Student: The target is a DUF7668 domain-containing protein from Bacillales: MKEKDEILALLIPLVEDLVSGKLELIKETGRSGPYTVEELKEQLDDYGGTLTASPEIDYKNLDLYEIDDEPEWVMEYELWVDGEKSDLTLTCTVRLTDQEKSIAIDSIHVL

The starting minibinder is: MPERFVVRLERDIFGRYYIYLPRGKALYLKESELPKGKLIYKTKQYEIYYDEKEKEYILVVLRKLKKVNQ

Here is the predicted structure of the unmutated complex.
Amino acid sequence: MKEKDEILALLIPLVEDLVSGKLELIKETGRSGPYTVEELKEQLDDYGGTLTASPEIDYKNLDLYEIDDEPEWVMEYELWVDGEKSDLTLTCTVRLTDQEKSIAIDSIHVL
Amino acid sequence: MPERFVVRLERDIFGRYYIYLPRGKALYLKESELPKGKLIYKTKQYEIYYDEKEKEYILVVLRKLKKVNQ
Repeated sequence: MKEKDEILALLIPLVEDLVSGKLELIKETGRSGPYTVEELKEQLDDYGGTLTASPEIDYKNLDLYEIDDEPEWVMEYELWVDGEKSDLTLTCTVRLTDQEKSIAIDSIHVL
Repeated sequence: MPERFVVRLERDIFGRYYIYLPRGKALYLKESELPKGKLIYKTKQYEIYYDEKEKEYILVVLRKLKKVNQ
């Protein structure tokens, strides 16, 4: 779907910023959701290991959900830790309107 | 009125805490995330809290989501 390409265009930079530890940037650009910078770090640190880059093809494995009657999608994407796909799951909401194309974290939890 | 379910806090064979979500996934929670009478988990889809009076975990379905075709 064309929306999936737009969603991936938002997800990939967010995951790359998480992997690179750019948590202040995630907060400053409005992508951190309910988390402070310290809470984001805590969620990642508590899992153990180190976030590592996702293979490009793996982003197609995200789980994607539509929200009824809204230009919003919810996605679930499993992050990579120590070079392996993990069960640590990034849940995000994406909005796609003519005026807004945005992504924000809802939660980081093992699912 | 949103759908509400009493849910069970479970433990797996490794001692990890989890709650089954309606979509067939298990939400794993850290022990520090299990405060009494407080919101434990919230996304656009679900809210889970502990009811101190009834001593039960309550899952509230906030929005119905439709999985996008695979």

All structures and effects on binding here are computed predictions, not measurements. What happens when the binder takes R23Y, R63V and L65S?

Tutor: This variant is predicted to improve binding and becomes the parent, the design that further swaps build on. In the binder's loops, Tyr23 keeps the arginine's contact with target Tyr65 but loses its hydrogen bond there and its salt bridge to target Glu76. Val63 trades a salt bridge with target Glu72 for nonpolar contact with Ile67. On a binder strand, Ser65 touches only target Ile67, where leucine also reached Tyr65 and Val74. Binder Lys44 now pairs with target Glu72, which may compensate for the missing arginine.

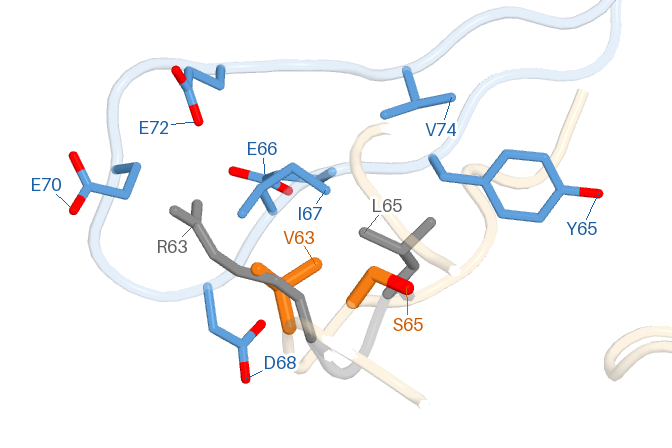
L65S and R63V near target Tyr65, Ile67, Glu72 and Val74, with old side chains gray, new ones orange and target residues blue. Each close-up shows one of several predicted models, with close polar atoms joined by dashes; the text goes by what most predictions agree on, which may be fewer bonds.

Student: What about Y23G, T43D and K64E?

Tutor: Together they are predicted to impair binding, so the parent stays. All sit in binder loops. Gly23 has no ring to lay against target Tyr65. Thr43 rested against target Thr91 and Asp106, whereas Asp43 only grazes Asp106 and Ser107. Glu64 keeps the backbone hydrogen bond to target Asp68. Lost packing and new acids beside target aspartates are both plausible costs.

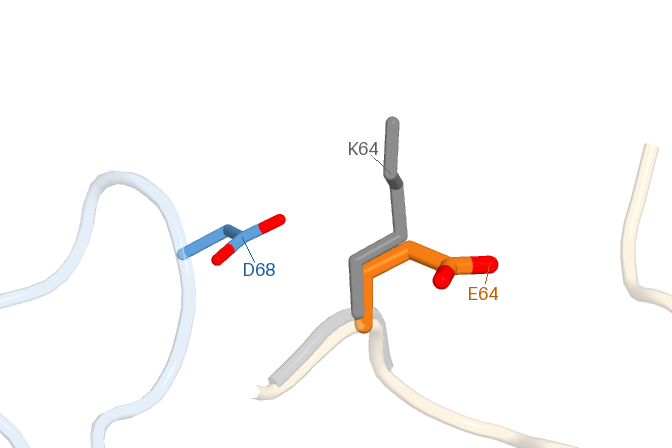
K64E beside target Asp68.

Student: How do Y23E, L27K and Q70R fare?

Tutor: They are predicted to impair binding severely. In the parent, Tyr23 meets target Tyr65, strand residue Leu27 lies against target His109 and Leu111, and Gln70 brushes target Lys4. The variant cannot be placed reliably, so its contacts are unknown. Putting charges at two packing positions may be the trouble.

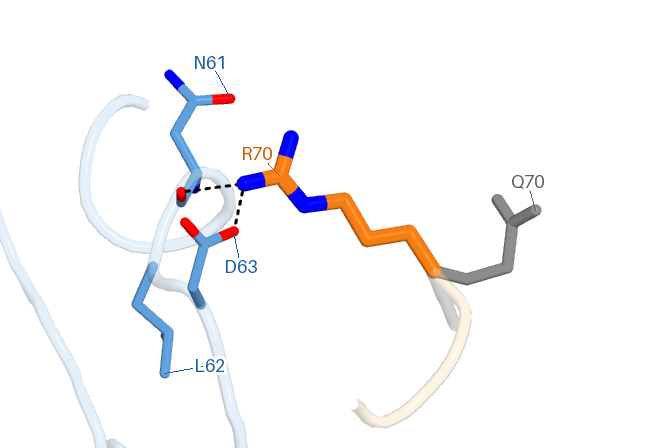
Q70R near target Asn61, Leu62 and Asp63.

Student: And A26G, Y41F and K42N?

Tutor: Predicted binding is about the same, and the parent is kept. Binder strand positions 26 and 42 only skim the target before and after. Phe41 retains the tyrosine's contact with target His109 while exchanging Leu111 for Ser107, which suggests that the hydroxyl is dispensable here.

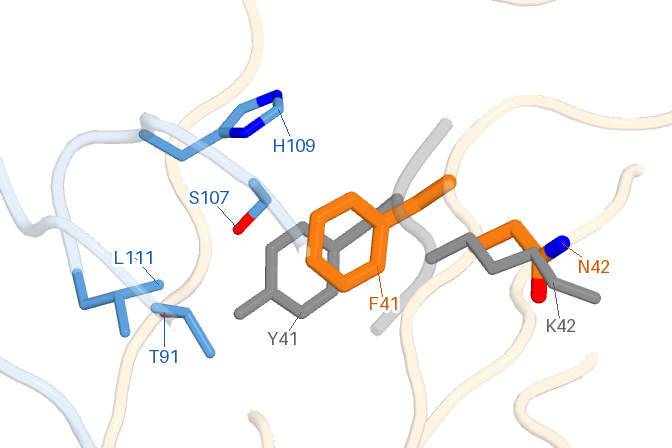
Y41F and K42N near target Thr91, Ser107, His109 and Leu111.

Student: What does S65L do alone?

Tutor: Restoring leucine is predicted to impair binding sharply. The parent's Ser65 sits against target Ile67, but with leucine no dependable arrangement of the complex emerges. Leucine did fit in the starting design, so the preference for a small side chain seems to depend on the accompanying Tyr23 or Val63 in the binder.

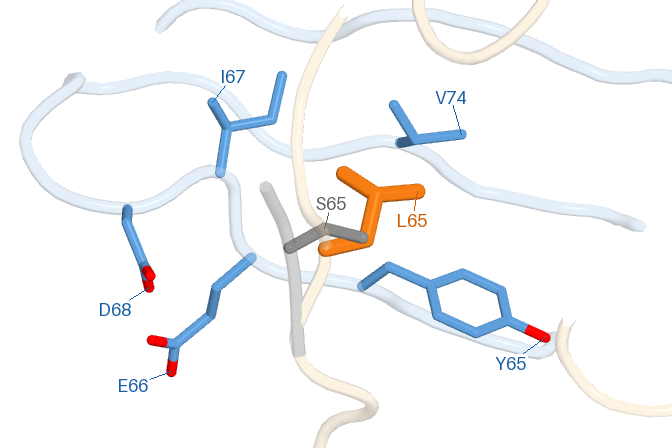
S65L near target Tyr65, Ile67 and Val74.

Student: What comes of K25Y, Q45D and K66R?

Tutor: This set is predicted to impair binding greatly. The parent's Lys25 bridges to target Asp63 and Glu76, its Gln45 lies over target Tyr65 and Val74, and its Lys66 pairs backbones with target Glu66. The variant's placement is too uncertain to read. Removing a positive charge and adding a negative one near this acidic surface could be responsible.

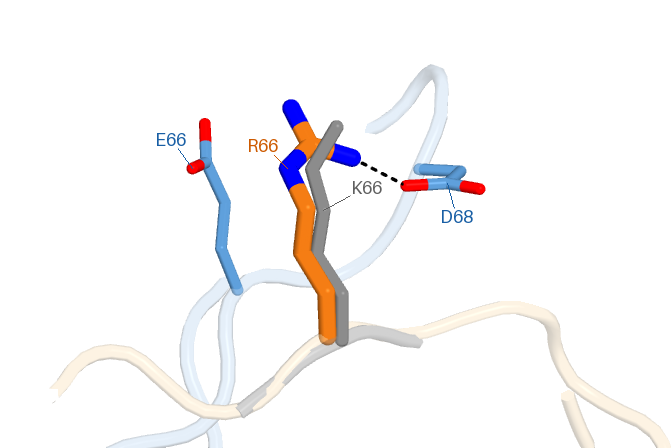
K66R near target Glu66 and Asp68.

Student: How about A26V, L27V and Q45F?

Tutor: These swaps are predicted to impair binding. Binder position 26 stays peripheral, Val27 keeps the leucine's partners, and Phe45 adds target Ile67 to those of the glutamine. However, binder Tyr23 leaves target Tyr65, and binder Lys25 loses its bridge to target Asp63 while gaining a hydrogen bond to Tyr65. The new ring may disturb its neighbours, though this variant doesn't isolate it.

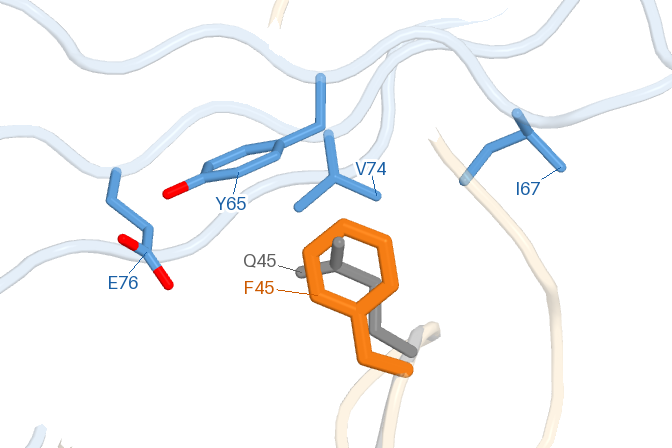
Q45F near target Tyr65, Ile67, Val74 and Glu76.

Student: What if the only swap is K25R?

Tutor: Binding is predicted to stay level, so lysine remains. From the same strand position, arginine preserves the salt bridges to target Asp63 and Glu76 and adds contact with Tyr65. Positive charge appears to matter more than which residue supplies it.

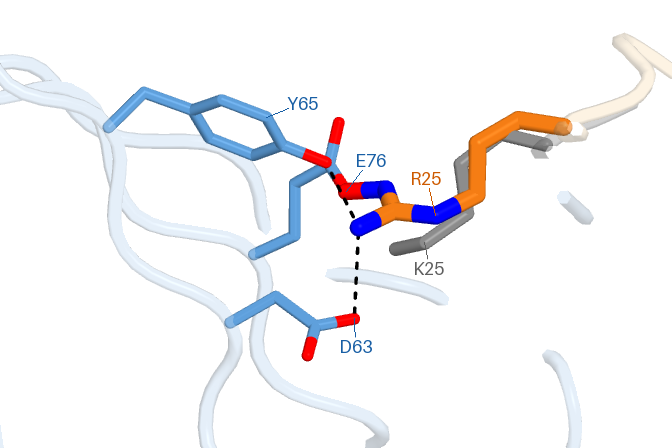
K25R near target Asp63, Tyr65 and Glu76.

Student: And R11Q?

Tutor: It is predicted to improve binding, giving a new parent. Neither residue at this strand position holds a lasting contact with the target. Elsewhere, binder Lys30 exchanges its salt bridge with target Asp46 for a hydrogen bond to that residue's backbone, and some packing against target His109 disappears. These shifts don't explain the gain.

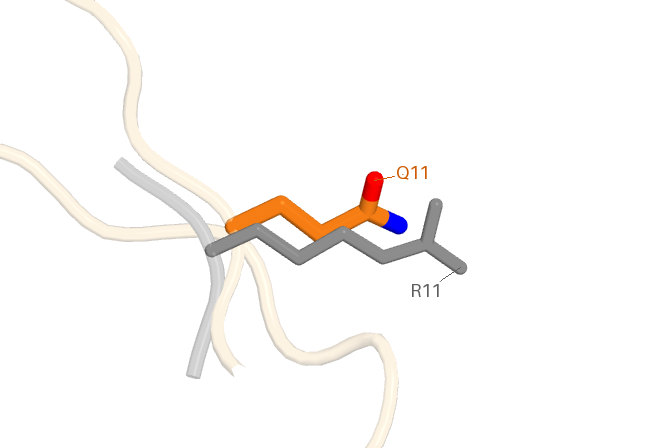
R11Q, with no target residue close enough to draw.

Student: What does E10Y do?

Tutor: This swap is predicted to impair binding and is set aside. It lies on the same binder strand, away from the target with either side chain. Binder Lys30 regains its bridge to target Asp46, and binder Tyr41 returns to target His109, so the contacts offer no clear cause.

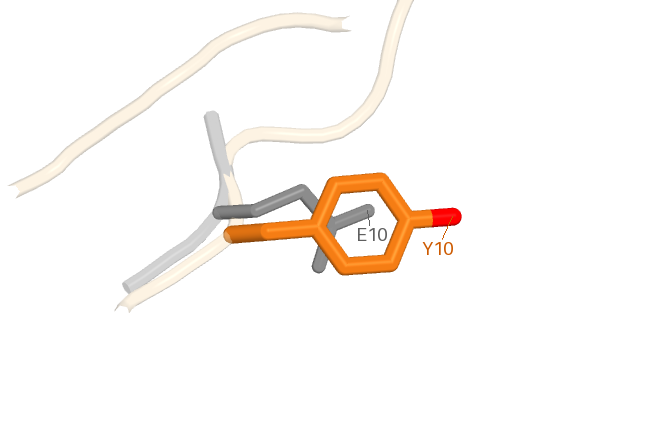
E10Y, with no target residue within drawing range.

Student: What about T43N, K64E and Q70I?

Tutor: They are predicted to impair binding substantially. Asn43 keeps target Asp106 but loses the threonine's contact with Thr91, while Ile70 settles against target Lys4. Glu64 retains the backbone bond to target Asp68 but brings a like charge close to it. Repulsion would fit both variants carrying K64E, although each also changes binder Thr43 and loses the hydrogen bond between binder Lys44 and target Asp106.

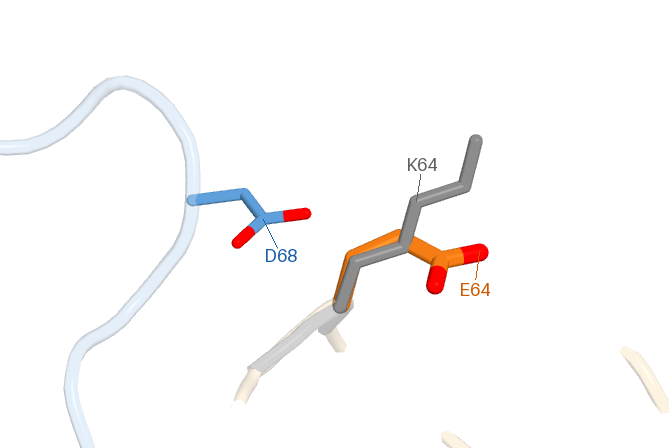
K64E next to target Asp68.

Student: How do P2K, Y23G and Q45R turn out?

Tutor: The combination is predicted to impair binding heavily. Binder position 2 stays off the interface, and Gly23 again gives up target Tyr65. Arg45 keeps the glutamine's partners and adds target Ile67 and a salt bridge to Glu76. Extra contacts evidently don't ensure a better design: the missing ring, the bulkier arginine or both may outweigh them.

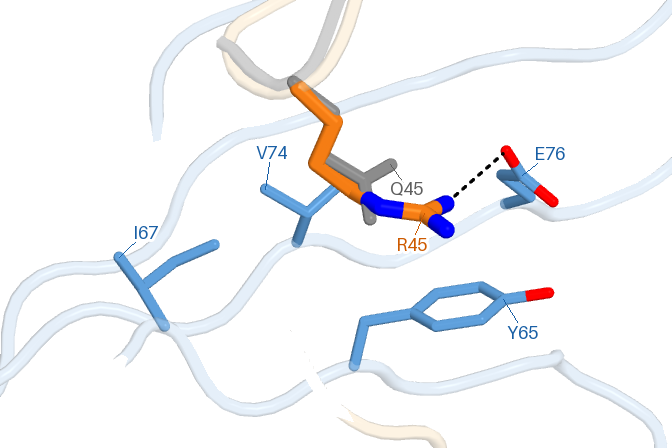
Q45R near target Tyr65, Ile67, Val74 and Glu76.

Student: And K25N, Q45I and K66V?

Tutor: These are predicted to impair binding by a wide margin. Asn25 offers a hydrogen bond to target Glu76 in place of the lysine's salt bridges, while Ile45 keeps the glutamine's partners. Val66 touches target Tyr65 and Ile67 but loses the backbone bond and salt bridge to Glu66. Binder Lys64 also lets go of target Asp68. Weaker charge pairing and a partly unzipped strand are likely contributors.

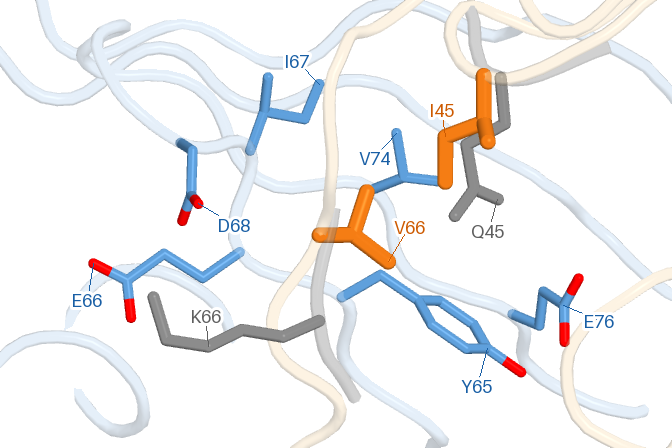
K66V and Q45I near target Tyr65, Glu66, Ile67, Asp68 and Val74.

Student: What happens with K44Q?

Tutor: On its own it is predicted to impair binding. In this binder loop, glutamine still touches target Val74 and keeps the backbone hydrogen bond with Asp106. The salt bridge to target Glu72, though, becomes an ordinary hydrogen bond, which points to the value of the lysine's charge.

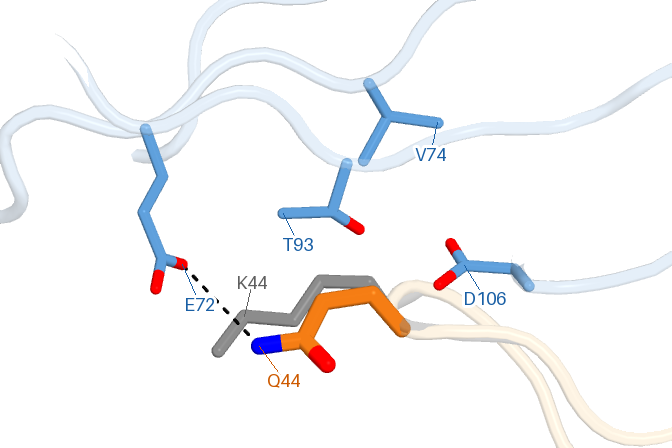
K44Q near target Glu72, Val74, Thr93 and Asp106.

Student: What about R8V, E10Y and P35K?

Tutor: The trio is predicted to improve binding, and all three pass into the new parent. None of these binder positions, 8 and 35 in loops and 10 on a strand, engages the target before or after. Binder Lys30 recovers its bridge to target Asp46 and binder Tyr41 meets target His109, but that also happened with E10Y alone, which fared worse. The contacts leave the gain unexplained; an effect on the binder's own fold is possible.

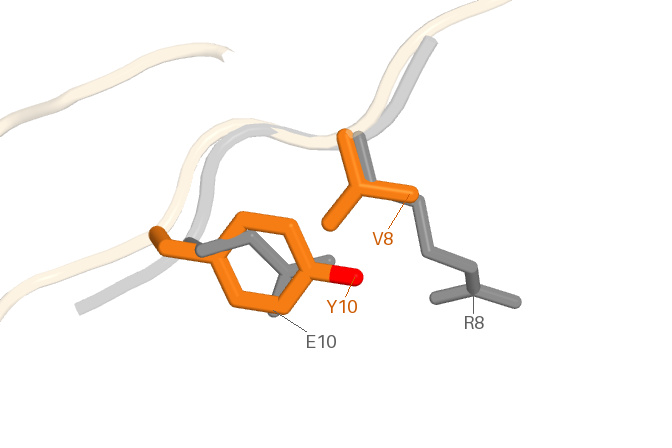
R8V and E10Y, with no target residue near enough to show.

Student: How does V68I do?

Tutor: Predicted binding hardly moves, so valine stays. Near the binder's tail, isoleucine keeps the backbone bond to target Leu64 and contact with Met1, Leu64 and Tyr65, while exchanging target Trp73 for Glu66. The extra carbon seems tolerated without adding anything.

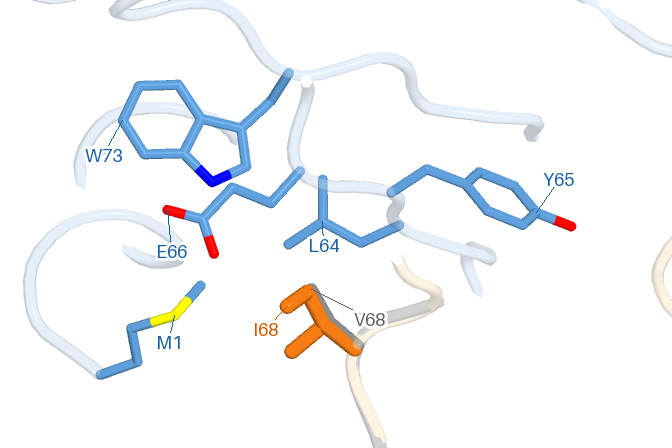
V68I among target Met1, Leu64, Tyr65, Glu66 and Trp73.

Student: And Q45F by itself?

Tutor: It is predicted to impair binding. Phenylalanine keeps target Tyr65 and Val74 and reaches Ile67, but binder Leu27 loses target Leu111. This time the cost belongs to the one swap. A rigid ring may alter how the binder sits, even though a nonpolar patch would seem to suit it.

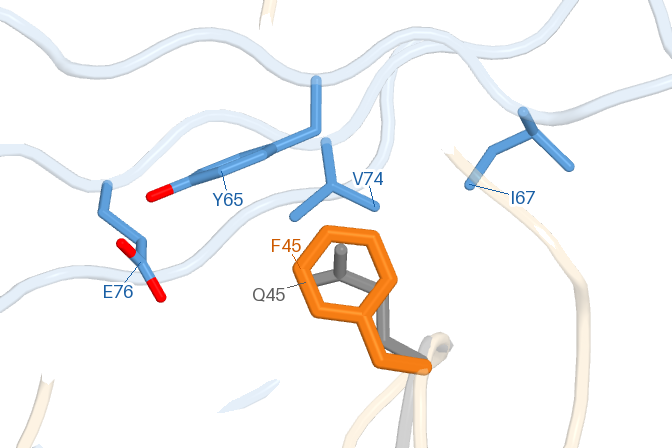
Q45F beside target Tyr65, Ile67, Val74 and Glu76.

Student: What does V68L give?

Tutor: Binding is expected to be essentially unchanged, and the parent stands. Leucine holds on to target Leu64, backbone bond included, and touches Glu66 instead of Met1, Tyr65 and Trp73. The backbone pairing may count for more here than the exact nonpolar shape.

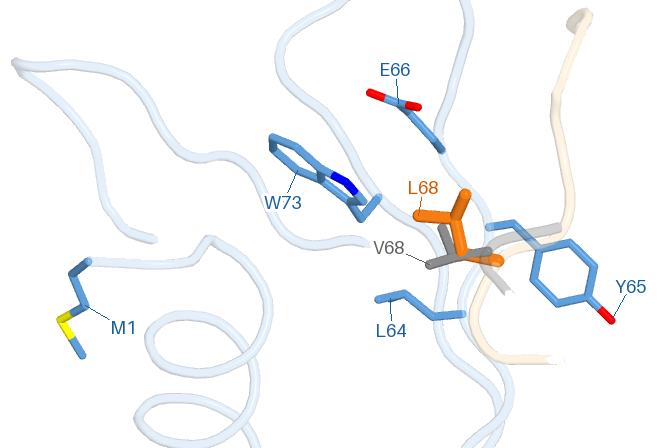
V68L among target Met1, Leu64, Tyr65, Glu66 and Trp73.

Student: What about E33H?

Tutor: That swap is predicted to impair binding. From a binder loop, Glu33 hydrogen-bonds to target His109, whereas histidine finds no lasting partner. The carboxylate probably has the reach and accepting ability that this bond needs.

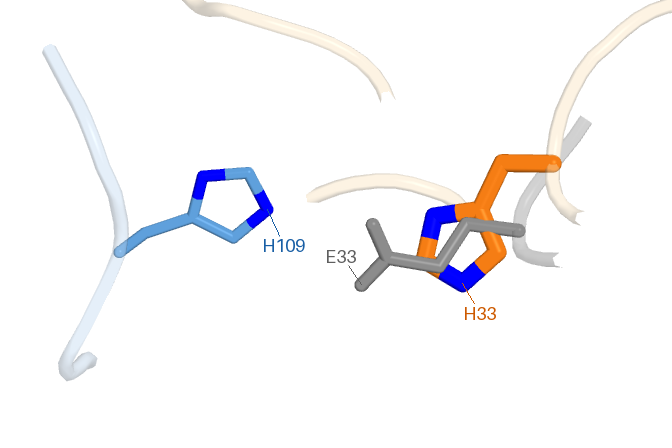
E33H near target His109.

Student: Which design comes out best overall?

Tutor: The parent carrying R8V, E10Y, R11Q, R23Y, P35K, R63V and L65S. It is predicted to bind far better than the start, with a confidently modelled interface. Its sequence is: MPERFVVVLYQDIFGRYYIYLPYGKALYLKESELKKGKLIYKTKQYEIYYDEKEKEYILVVLVKSKKVNQ

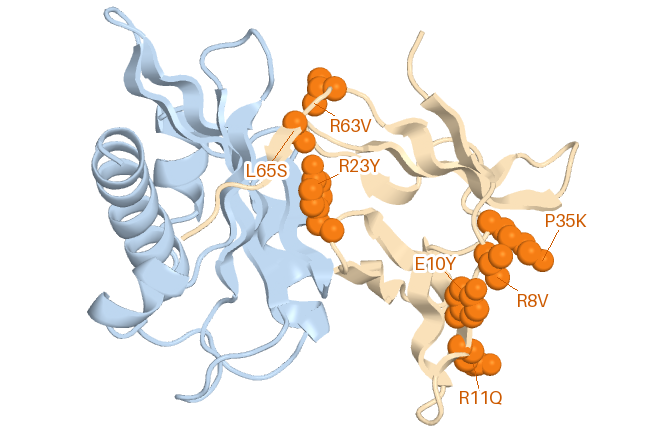
The final complex, with the target pale blue, the binder pale orange and side chains that differ from the start as orange spheres.

Student: So what does this target want from a binder?

Tutor: The predictions favor backbone pairing along two stretches of the target. Binder Tyr28 pairs with target Val110, and binder Lys64, Lys66 and Val68 pair with target Asp68, Glu66 and Leu64.

They also favor positive side chains facing the target's acids: lysine at binder position 44 for Glu72, and lysine or arginine at 25 for Asp63 and Glu76. Binder Lys30, Lys66 and Lys67 make further salt bridges. An acid is preferred at binder position 33, opposite target His109.

For packing, the favored design sets binder Tyr23 against target Tyr65, Leu27 and an aromatic residue at 41 against target His109, Thr43 against target Thr91, and Val63 and a small Ser65 against target Ile67. Glutamine suits binder position 45, while valine, isoleucine and leucine all serve at 68.

Single swaps argue against neutralizing binder Lys44, or placing histidine at 33, phenylalanine at 45 or, in this setting, leucine at 65. Combined swaps warn less specifically against acids at 43, 45 and 64, removing the ring at 23 or the charge at 25, charging 27, and disrupting the backbone pairing at 66. Positions away from the interface also shift predicted binding, and are best judged in combination as well as alone.